The starting design is a 124-residue nanobody, and its target is an antitoxin SocA-like Panacea domain-containing protein from Gammaproteobacteria. At the outset, the nanobody has no well-defined position on the target. All structures and binding effects here are computed estimates, untested by experiment.

Target sequence: MFSEEKATHMASYLLIRRGGRMSYMKLLKLLYLAEREALVKWGESMSGDKFVSMPHGPVMSSTYDLIQGGNDIWGRFITSEANYEVSLKGGILEDDLDELSLSETKILDRVFEGFGTMRRWEIVNYTHEHCKEWQDPDGSSFPIKTLDILLAKGVSNDTATALLQQGAEQTQLKLMKQILV

Starting nanobody: QVQLVESGGGSVQAGGSLRLSCAASGSISSLIAVAWFRQAPGKGREGVAVIFRGAYYADAVKGRFTISQDNAKNTLYLQMNSLKPEDTAMYYCAAEKKGGTVTEGDSGDDIDYWGQGTQVTVSS

This is the structural model for those sequences.
């Protein structure tokens, strides 16, 4: 289940690391690569978003829509700018990002250290060449299965299936705890 | 080093068409993407269309504008149809080179080469 607050805090974290502003194309690719790492680690994404292949590489579907249209949650943290950029609103500090665990910020840090200085078309080109789950769409988009992400990362089919089952069980437990508390 | 020179701007009535050209010279094999940007009075510069393996467009111009290139002439084009007064702006040809990192002092604009611009004015 998609969490707008989690996705917003993940994006805000990367914006803090970048100095408060970046191309939204770079932001989407960094987020996608972070979700790729979370799937390998936990069998589930951090935000619960869906993944799609688009002409400029893989994206998180609901997060892409937030960048285009925004909402009250996203808009408290992030502003759309000219030249296809987004910026963090003033006064937002890392401590305000309370949807992020330490393990999640470690993933975001690792992805930023590996890819955060790539220019927008270079990171798009990287995802075309190295994210084997991505398929070049013919003017539209294709869904990306989480199994295919794990296989592309070199996880065996049996391990990937077990990992995704474990992730689904953890998501159900989190939802049950929210309902009972 | 790459040089970009725009031409084809001018004045046109709403509903009309214009075709912009951008002649590229120099180390053009070093480019990963070529694009058109525009800047309206009092506004920031915004992307209009880009070629990166294929053509992609800003929502405001989809279906009306077509970006293309002629490799034999090293020329980038922007065909602008069904023009609106909102399309009035200085139009810039732009290019990004291969194999770079974010330059010092650059907060988010990865463009390495800009043309001087050509004015498009659309009257009602």
């Amino acid at each position: 289940m998609f969490s707008e607050e989690k996705a917003t805090h993940m994006a805000s974290y990367l914006l803090i690391r970048r100095g408060g502003r970046m191309s939204y194309m770079k932001l989407l690719k960094l987020l996608y690569l972070a979700e790729r790492e979370a799937l390998v680690k936990w069998g589930e994404s951090m935000s619960g978003d869906k993944f799609v292949s688009m002409p400029h590489g893989p994206v998180m579907s609901s997060t892409y829509d937030l960048i285009q249209g925004g909402n009250d949650i996203w808009g408290r943290f992030i502003t759309s700018e000219a030249n296809y950029e987004v910026s963090l609103k003033g006064g937002i500090l890392e401590d305000d990002l309370d949807e992020l665990s330490l393990s999640e910020t470690k993933i975001l840090d690792r992805v930023f250290e590996g890819f955060g200085t790539m220019r927008r078309w270079e990171i798009v080109n990287y995802t075309h060449e190295h994210c084997k789950e991505w398929q070049d769409p013919d003017g539209s988009s294709f869904p990306i299965k989480t199994l295919d992400i794990l296989l592309a990362k070199g996880v065996s089919n049996d391990t990937a299936t077990a990992l995704l089952q474990q992730g689904a069980e953890q998501t159900q437990l989190k939802l049950m705890k929210q309902i009972l508390v | 080093q790459v040089q970009l020179v725009e031409s084809g701007g001018g004045s046109v009535q709403a509903g009309g068409s214009l075709r912009l050209s951008c002649a590229a010279s120099g180390s053009i094999s070093s480019l990963i993407a070529v694009a058109w940007f525009r800047q309206a009075p009092g506004k920031g510069r915004e992307g209009v269309a880009v070629i990166f393996r294929g053509a992609y467009y800003a929502d405001a111009v989809k279906g009306r504008f077509t970006i293309s290139q002629d490799n034999a002439k090293n020329t980038l084009y922007l065909q602008m149809n069904s023009l609106k007064p909102e399309d009035t702006a200085m139009y810039y040809c732009a290019a990004e080179k291969k194999g770079g990192t974010v330059t010092e002092g650059d907060s988010g604009d990865d463009i390495d080469y800009w043309g001087q611009g050509t004015q498009v004015t659309v009257s009602s």

Residues are numbered sequentially along each chain, not by an antibody scheme. Mutations are always in the nanobody, and each design is built from and compared with the working design, the best one so far.

Does V102I, in CDR3, gain or lose affinity for the target?

Prediction: It loses affinity. Isoleucine adds one carbon to a branched, nonpolar side chain. The nanobody is not reliably placed with either residue, so no contact explains the loss.

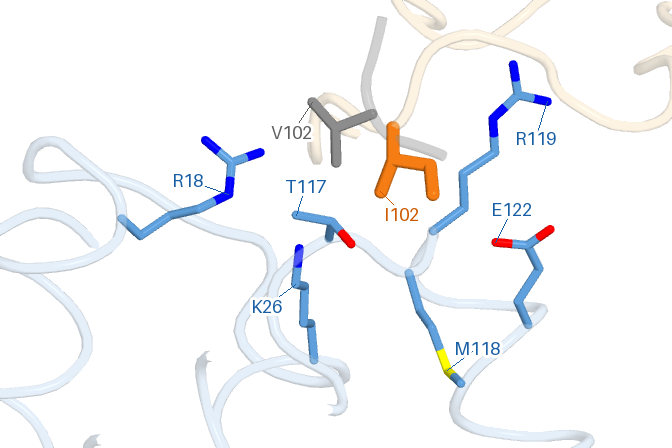
V102I near target R18, K26, T117 and R119, with the old side chain in gray, the new one in orange and target residues in blue. The close-ups each come from a single predicted structure, whose polar contacts are dashed; the text follows the consensus of the predictions, so the two can differ.

Are G99L, T101I and S107T, all in CDR3, harmful or helpful to the complex?

Prediction: Harmful. The loop becomes bulkier and greasier and gives up a flexible glycine. The binding position stays uncertain, and no single mutation can be blamed.

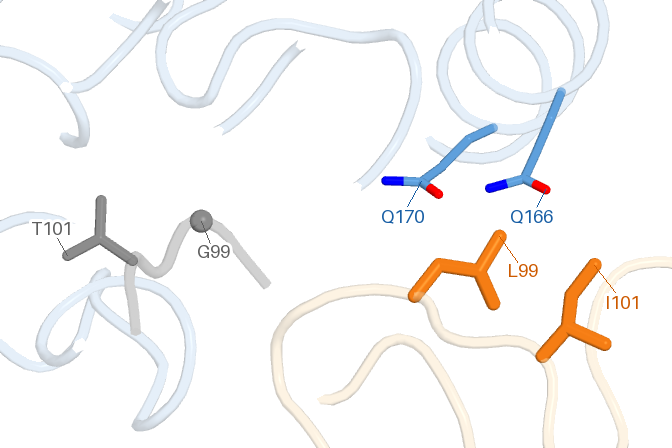
G99L and T101I with target Q166 and Q170, the old binder overlaid on the new pose.

Would I32R in CDR1, F52L in CDR2 and S107Y in CDR3 together improve on the working design?

Prediction: No, a step backward. A nonpolar residue becomes charged, one aromatic ring goes and another arrives. Again there is no dependable interface to interpret, and the starting sequence remains the working design.

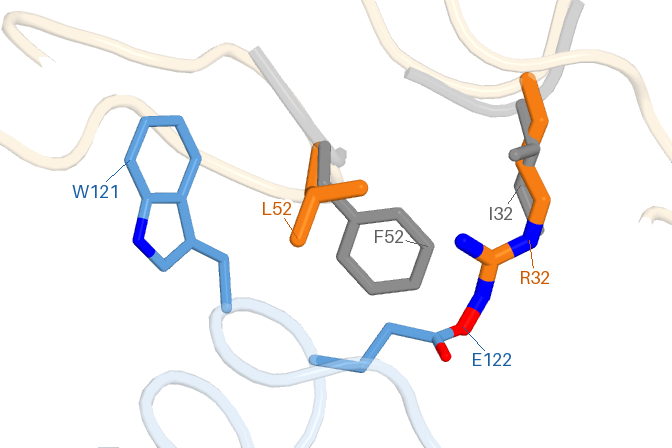
F52L and I32R with target W121 and E122, the old binder overlaid on the new pose.

Does G100A, in CDR3, bring about stronger binding?

Prediction: Yes, stronger binding results. The nanobody now settles into a defined position, with A100 resting against target R119. Alanine allows fewer backbone shapes than glycine, so it may steady the loop as well as supply a small nonpolar contact. G100A is carried forward.

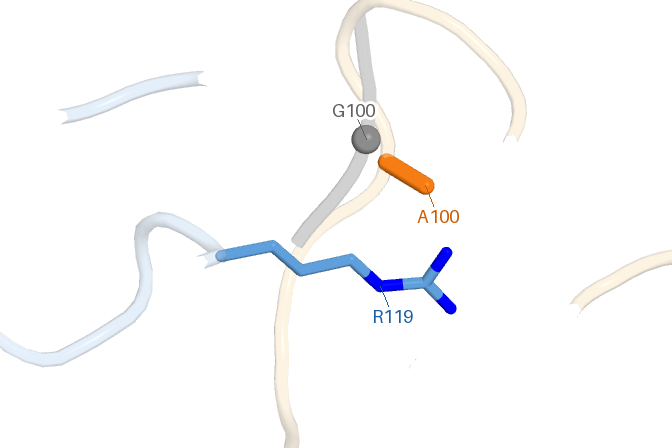
G100A beside target R119.

Does R53K, in CDR2, strengthen binding to the target?

Prediction: Yes, it strengthens binding. The arginine hydrogen-bonds to N125 and H128 on a target helix and also leans against H128. Lysine keeps both bonds and the positive charge without that extra packing. Its slimmer tip may fit more easily, though the contacts show no obvious gain. R53K joins the working design.

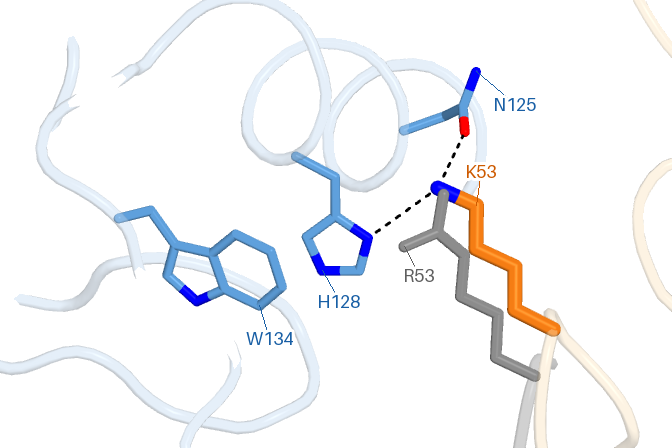
R53K with target N125, H128 and W134.

Is K53E a gain-of-affinity substitution?

Prediction: No, it reduces affinity. Glutamate keeps a hydrogen bond to target H128 but loses the one to N125. Arginine and lysine both reach the pair, which suggests that this spot prefers a long hydrogen-bond donor to a shorter acid. K53 stays.

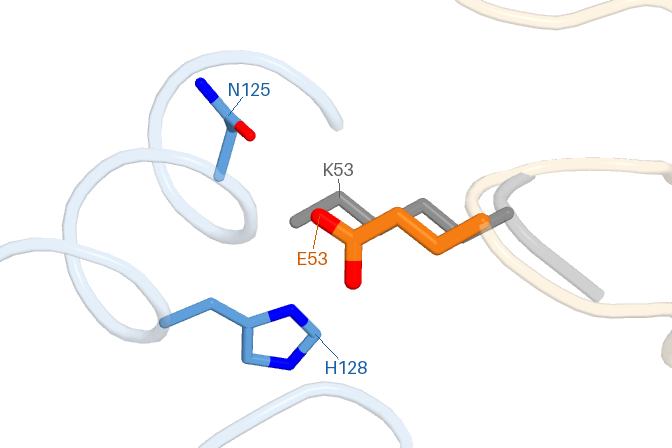
K53E with target N125 and H128.

Does the design with I32F in CDR1 and K53R in CDR2 gain or lose affinity?

Prediction: It loses a great deal of affinity. I32 had been nestled against target W121 and E122, and K53 bonded to N125 and H128, but now the whole placement becomes uncertain. An earlier design with R53 held its position and differs from this one only at residue 32. That points to the phenylalanine, whose ring is probably too large for the space. Neither mutation is kept.

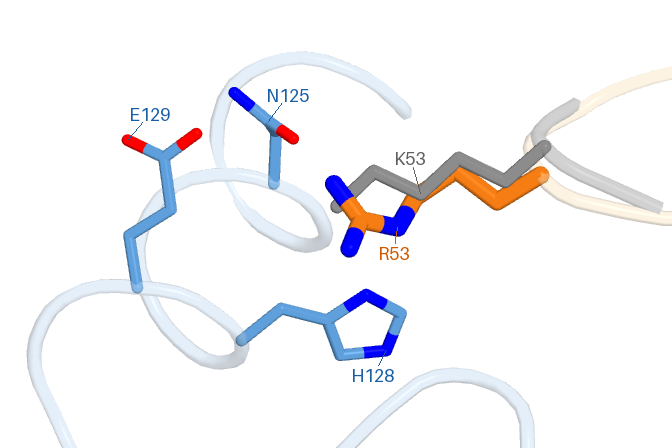
K53R with target N125, H128 and E129, the variant overlaid on the earlier design's pose.

Are V102D and E104K, both in CDR3, harmful or helpful to the complex?

Prediction: Helpful. V102 lay against target R18 and R119, with a backbone-to-backbone hydrogen bond to T117. Aspartate keeps that bond, lies against T117 and R119, and adds salt bridges to target R18 and K26. At 104, a glutamate that only grazed R18 gives way to a lysine resting on target F112. An acid between two positive side chains is an appealing explanation, but the mutations arrive together and share the credit. Both are carried forward.

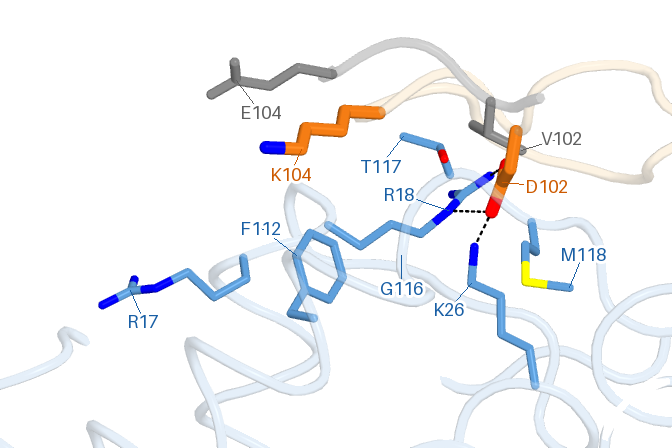
V102D and E104K with target R18, K26, F112 and T117.

Would S107D, in CDR3, be an improvement on the working design?

Prediction: No, roughly equal. Serine and aspartate both just brush target R21 and E85, and the new charge finds no firm partner. Nanobody K104 picks up contact with target R18, to little apparent effect. The working design keeps S107.

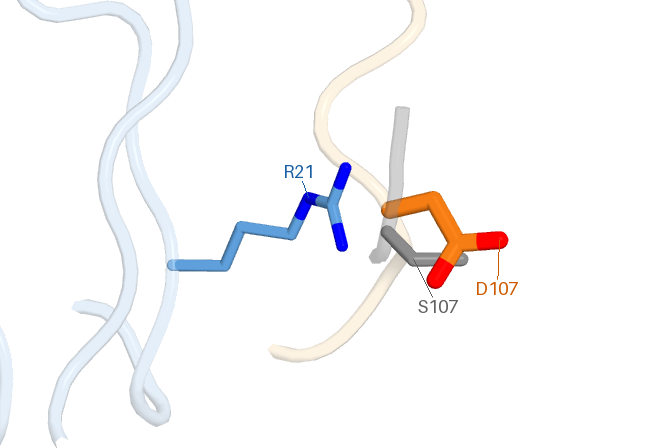
S107D near target R21.

Do K104M and D110L, both in CDR3, bring about stronger binding?

Prediction: No, binding about matches the working design. Methionine extends the contact at 104 from target F112 to R18, G116 and T117 as well. Leucine still touches target R119, but gives up D110's backbone hydrogen bond to it and the salt bridges to R119 and R120. Nearby, nanobody T101 gains a backbone bond to R119, while T101 and D102 each lose some packing. Gains and losses may cancel, and neither mutation is adopted.

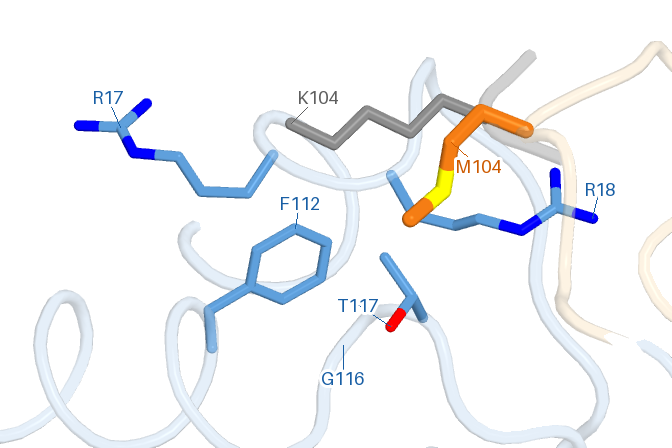
K104M with target R18, F112, G116 and T117.

Do F52Y in CDR2 and D110S in CDR3 strengthen binding?

Prediction: No, binding gets much weaker. Tyrosine keeps the phenylalanine's contacts with target W121, V124 and N125, reaches H128, and adds hydrogen bonds to N125. Serine keeps the backbone bond to target R119 and hydrogen-bonds to R120, but both salt bridges go.

The contacts alone do not explain so large a drop, since the previous design lost the same bridges with little net change. Fitting a hydroxyl against the helix may be costly, but F52Y is not tested alone. Both mutations are discarded.

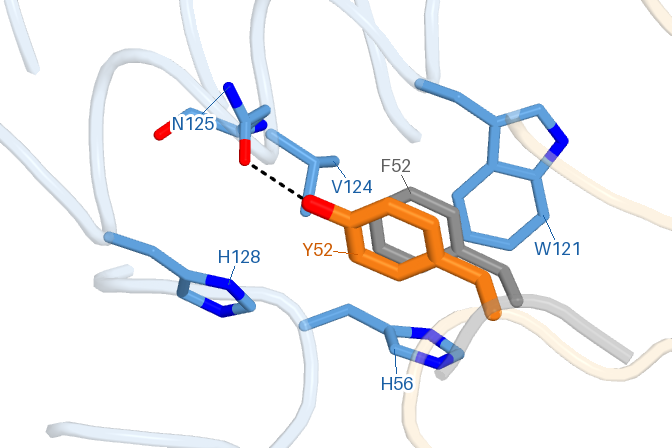
F52Y with target W121, V124, N125 and H128.

Is F52L in CDR2, with T101S and T103A in CDR3, a gain-of-affinity combination?

Prediction: No, it sharply reduces affinity. Leucine touches the same target residues as F52, but neighboring K53 loses its bonds to target N125 and H128. S101 only skims target T117, where threonine had packed, and A103 lacks T103's backbone bond to target R18. Nanobody D110 also loses its bridge to R120, although E96 gains contact with target W121. Three smaller side chains seem to loosen several parts of the interface at once, and none is kept.

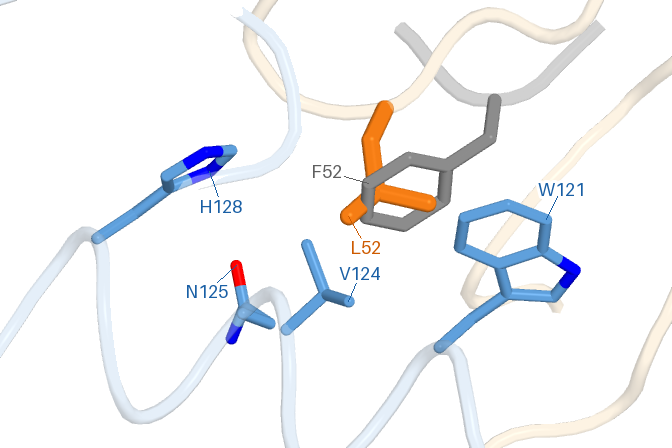
F52L with target W121, V124, N125 and H128.

Does the design with D106I and D109E, both in CDR3, gain or lose affinity?

Prediction: Neither; affinity is conserved. D106's backbone bond to target R18 disappears, and isoleucine finds no lasting partner. Residue 109 trades fleeting contact with target N83 and E85 for an equally faint one with R119. A new backbone bond from nanobody framework residue R45 to N83 may compensate. The working design is unchanged.

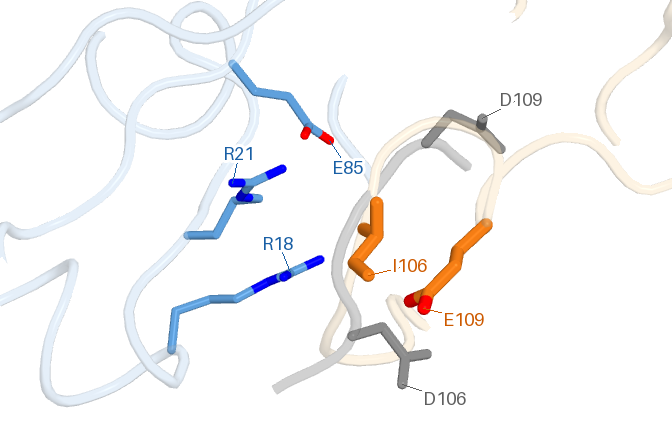
D109E and D106I with target R18, R21 and E85.

Are D102E and D112N, both in CDR3, harmful or helpful to the complex?

Prediction: Very harmful. The longer glutamate retains the salt bridges to target R18 and K26 and the backbone bond to T117, but no longer rests against R119. Neutral asparagine loses D112's bridge to R119. Nanobody D110 loses its own bridge to that arginine too, and G108 its backbone bond to target E85. The weakened charge pairing around R119 is a plausible cause, though either mutation could contribute. Both aspartates stay.

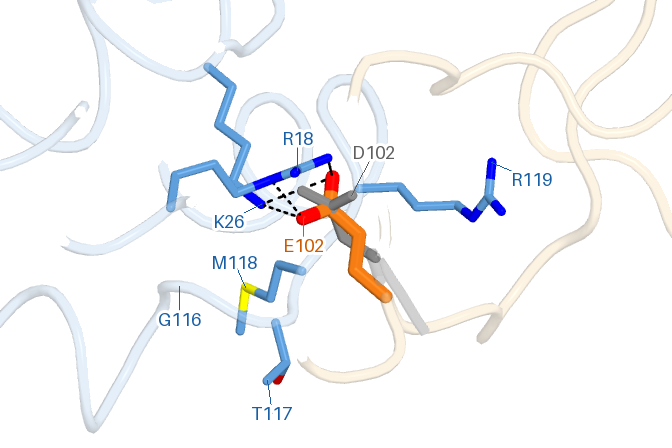
D102E with target R18, K26, T117 and R119.

Would Y57S in CDR2, together with S107D in CDR3, improve on the working design?

Prediction: Yes, an improvement. Neither tyrosine nor serine at 57 makes lasting contact with the target, residue 107 still only brushes target R21 and E85, and nanobody G108 loses its backbone bond to E85. The contacts therefore do not explain the gain. Because S107D alone was neutral in this same background, Y57S seems to make the difference, by itself or in combination. Both are carried forward.

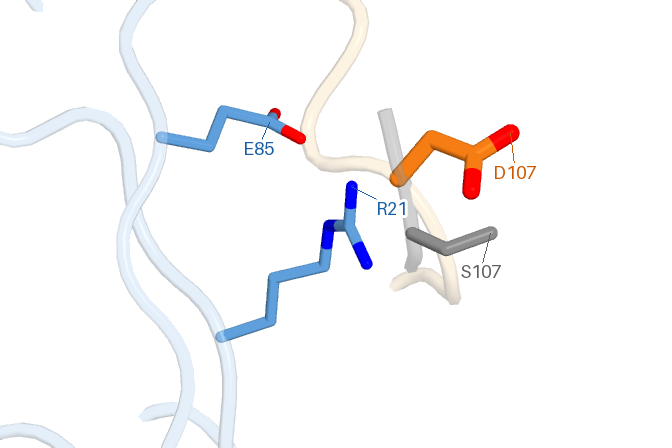
S107D with target R21 and E85.

Do K104W, D106G and G108V, all in CDR3, bring about stronger binding?

Prediction: Yes, stronger binding results. In the current working design K104 lies against target R18, whereas tryptophan covers both R18 and F112. A broad aromatic ring suits both an arginine's flat, charged end and another ring. Residue 106 goes from no lasting contact to grazing target E85, and 108 shifts its light touch from E85 to N83.

New backbone bonds link nanobody D59, T101 and G105 to target Y84, R119 and R18, respectively, while D102 loses its packing with R119. The gain may thus reflect a wider resettling as much as the tryptophan. All three mutations enter the working design.

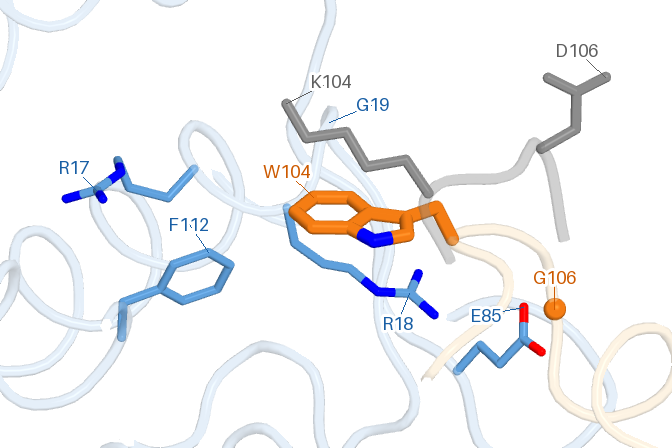
K104W and D106G with target R18, E85 and F112.

Does G106D, in CDR3, strengthen binding?

Prediction: No, binding stays about the same. Where glycine merely grazed target E85, the restored aspartate forms a salt bridge to target R21 but also sits close to E85's negative charge. Attraction and repulsion may offset each other. G106 stays.

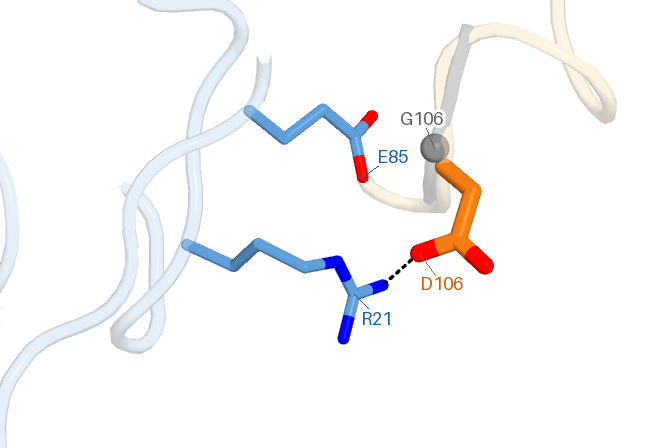
G106D with target R21 and E85.

Is D110E, in CDR3, a gain-of-affinity substitution?

Prediction: No, affinity is essentially unchanged. Glutamate keeps the packing and backbone bond with target R119, while the salt bridge moves from R119 to R120. Nanobody D102 regains contact with R119 as T101 loses its backbone bond there. With two adjacent arginines on offer, either acid seems able to find a partner. D110 is retained.

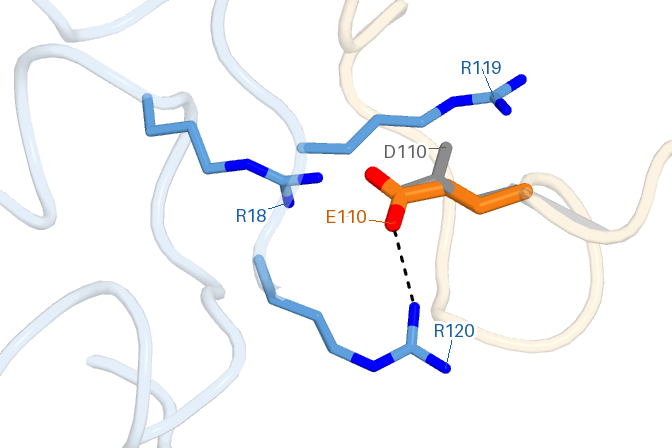
D110E with target R18, R119 and R120.

The best design overall is the one that introduced K104W, D106G and G108V. Relative to the start it carries R53K, Y57S, G100A, V102D, E104W, D106G, S107D and G108V. It is predicted to bind far better, with a confidently modeled interface.

Final nanobody: QVQLVESGGGSVQAGGSLRLSCAASGSISSLIAVAWFRQAPGKGREGVAVIFKGAYSADAVKGRFTISQDNAKNTLYLQMNSLKPEDTAMYYCAAEKKGATDTWGGDVDDIDYWGQGTQVTVSS

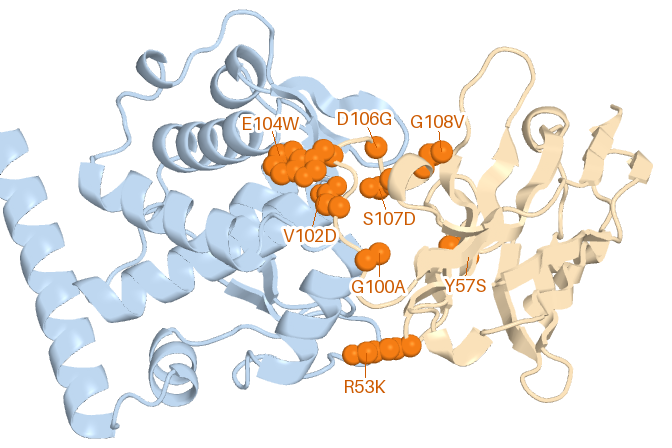
The final complex, with the target in pale blue, the nanobody in pale orange and side chains that differ from the start as orange spheres.

So what does this target want? Along its helix from W121 to H128, the predictions favor closely fitted nonpolar side chains. Nanobody I32, A33, V50 and F52 gather around target W121, and a long donor at 53, preferably lysine, reaches N125 and H128. Nearby, nanobody Y56 meets target P55 and H56, and A58 meets Y84.

For the target's positive residues, the predictions favor an acidic CDR3. In the final model, nanobody D102 pairs with target R18 and K26, D110 and D112 with R119, and E96 and D107 with R120, although D107 also lies near the like-charged E85. Alanine at 100 rests against R119, and a large side chain at 104, here tryptophan, covers R18 and F112. Nanobody positions 106, 109 and 110 appear more forgiving.

The predictions argue against a bulky ring at 32 and an acid at 53. They also counsel caution about replacing F52, shrinking T101 and T103, or altering D102 and D112, though those changes are tested only in combinations. Extra contacts alone are no assurance of better predicted binding.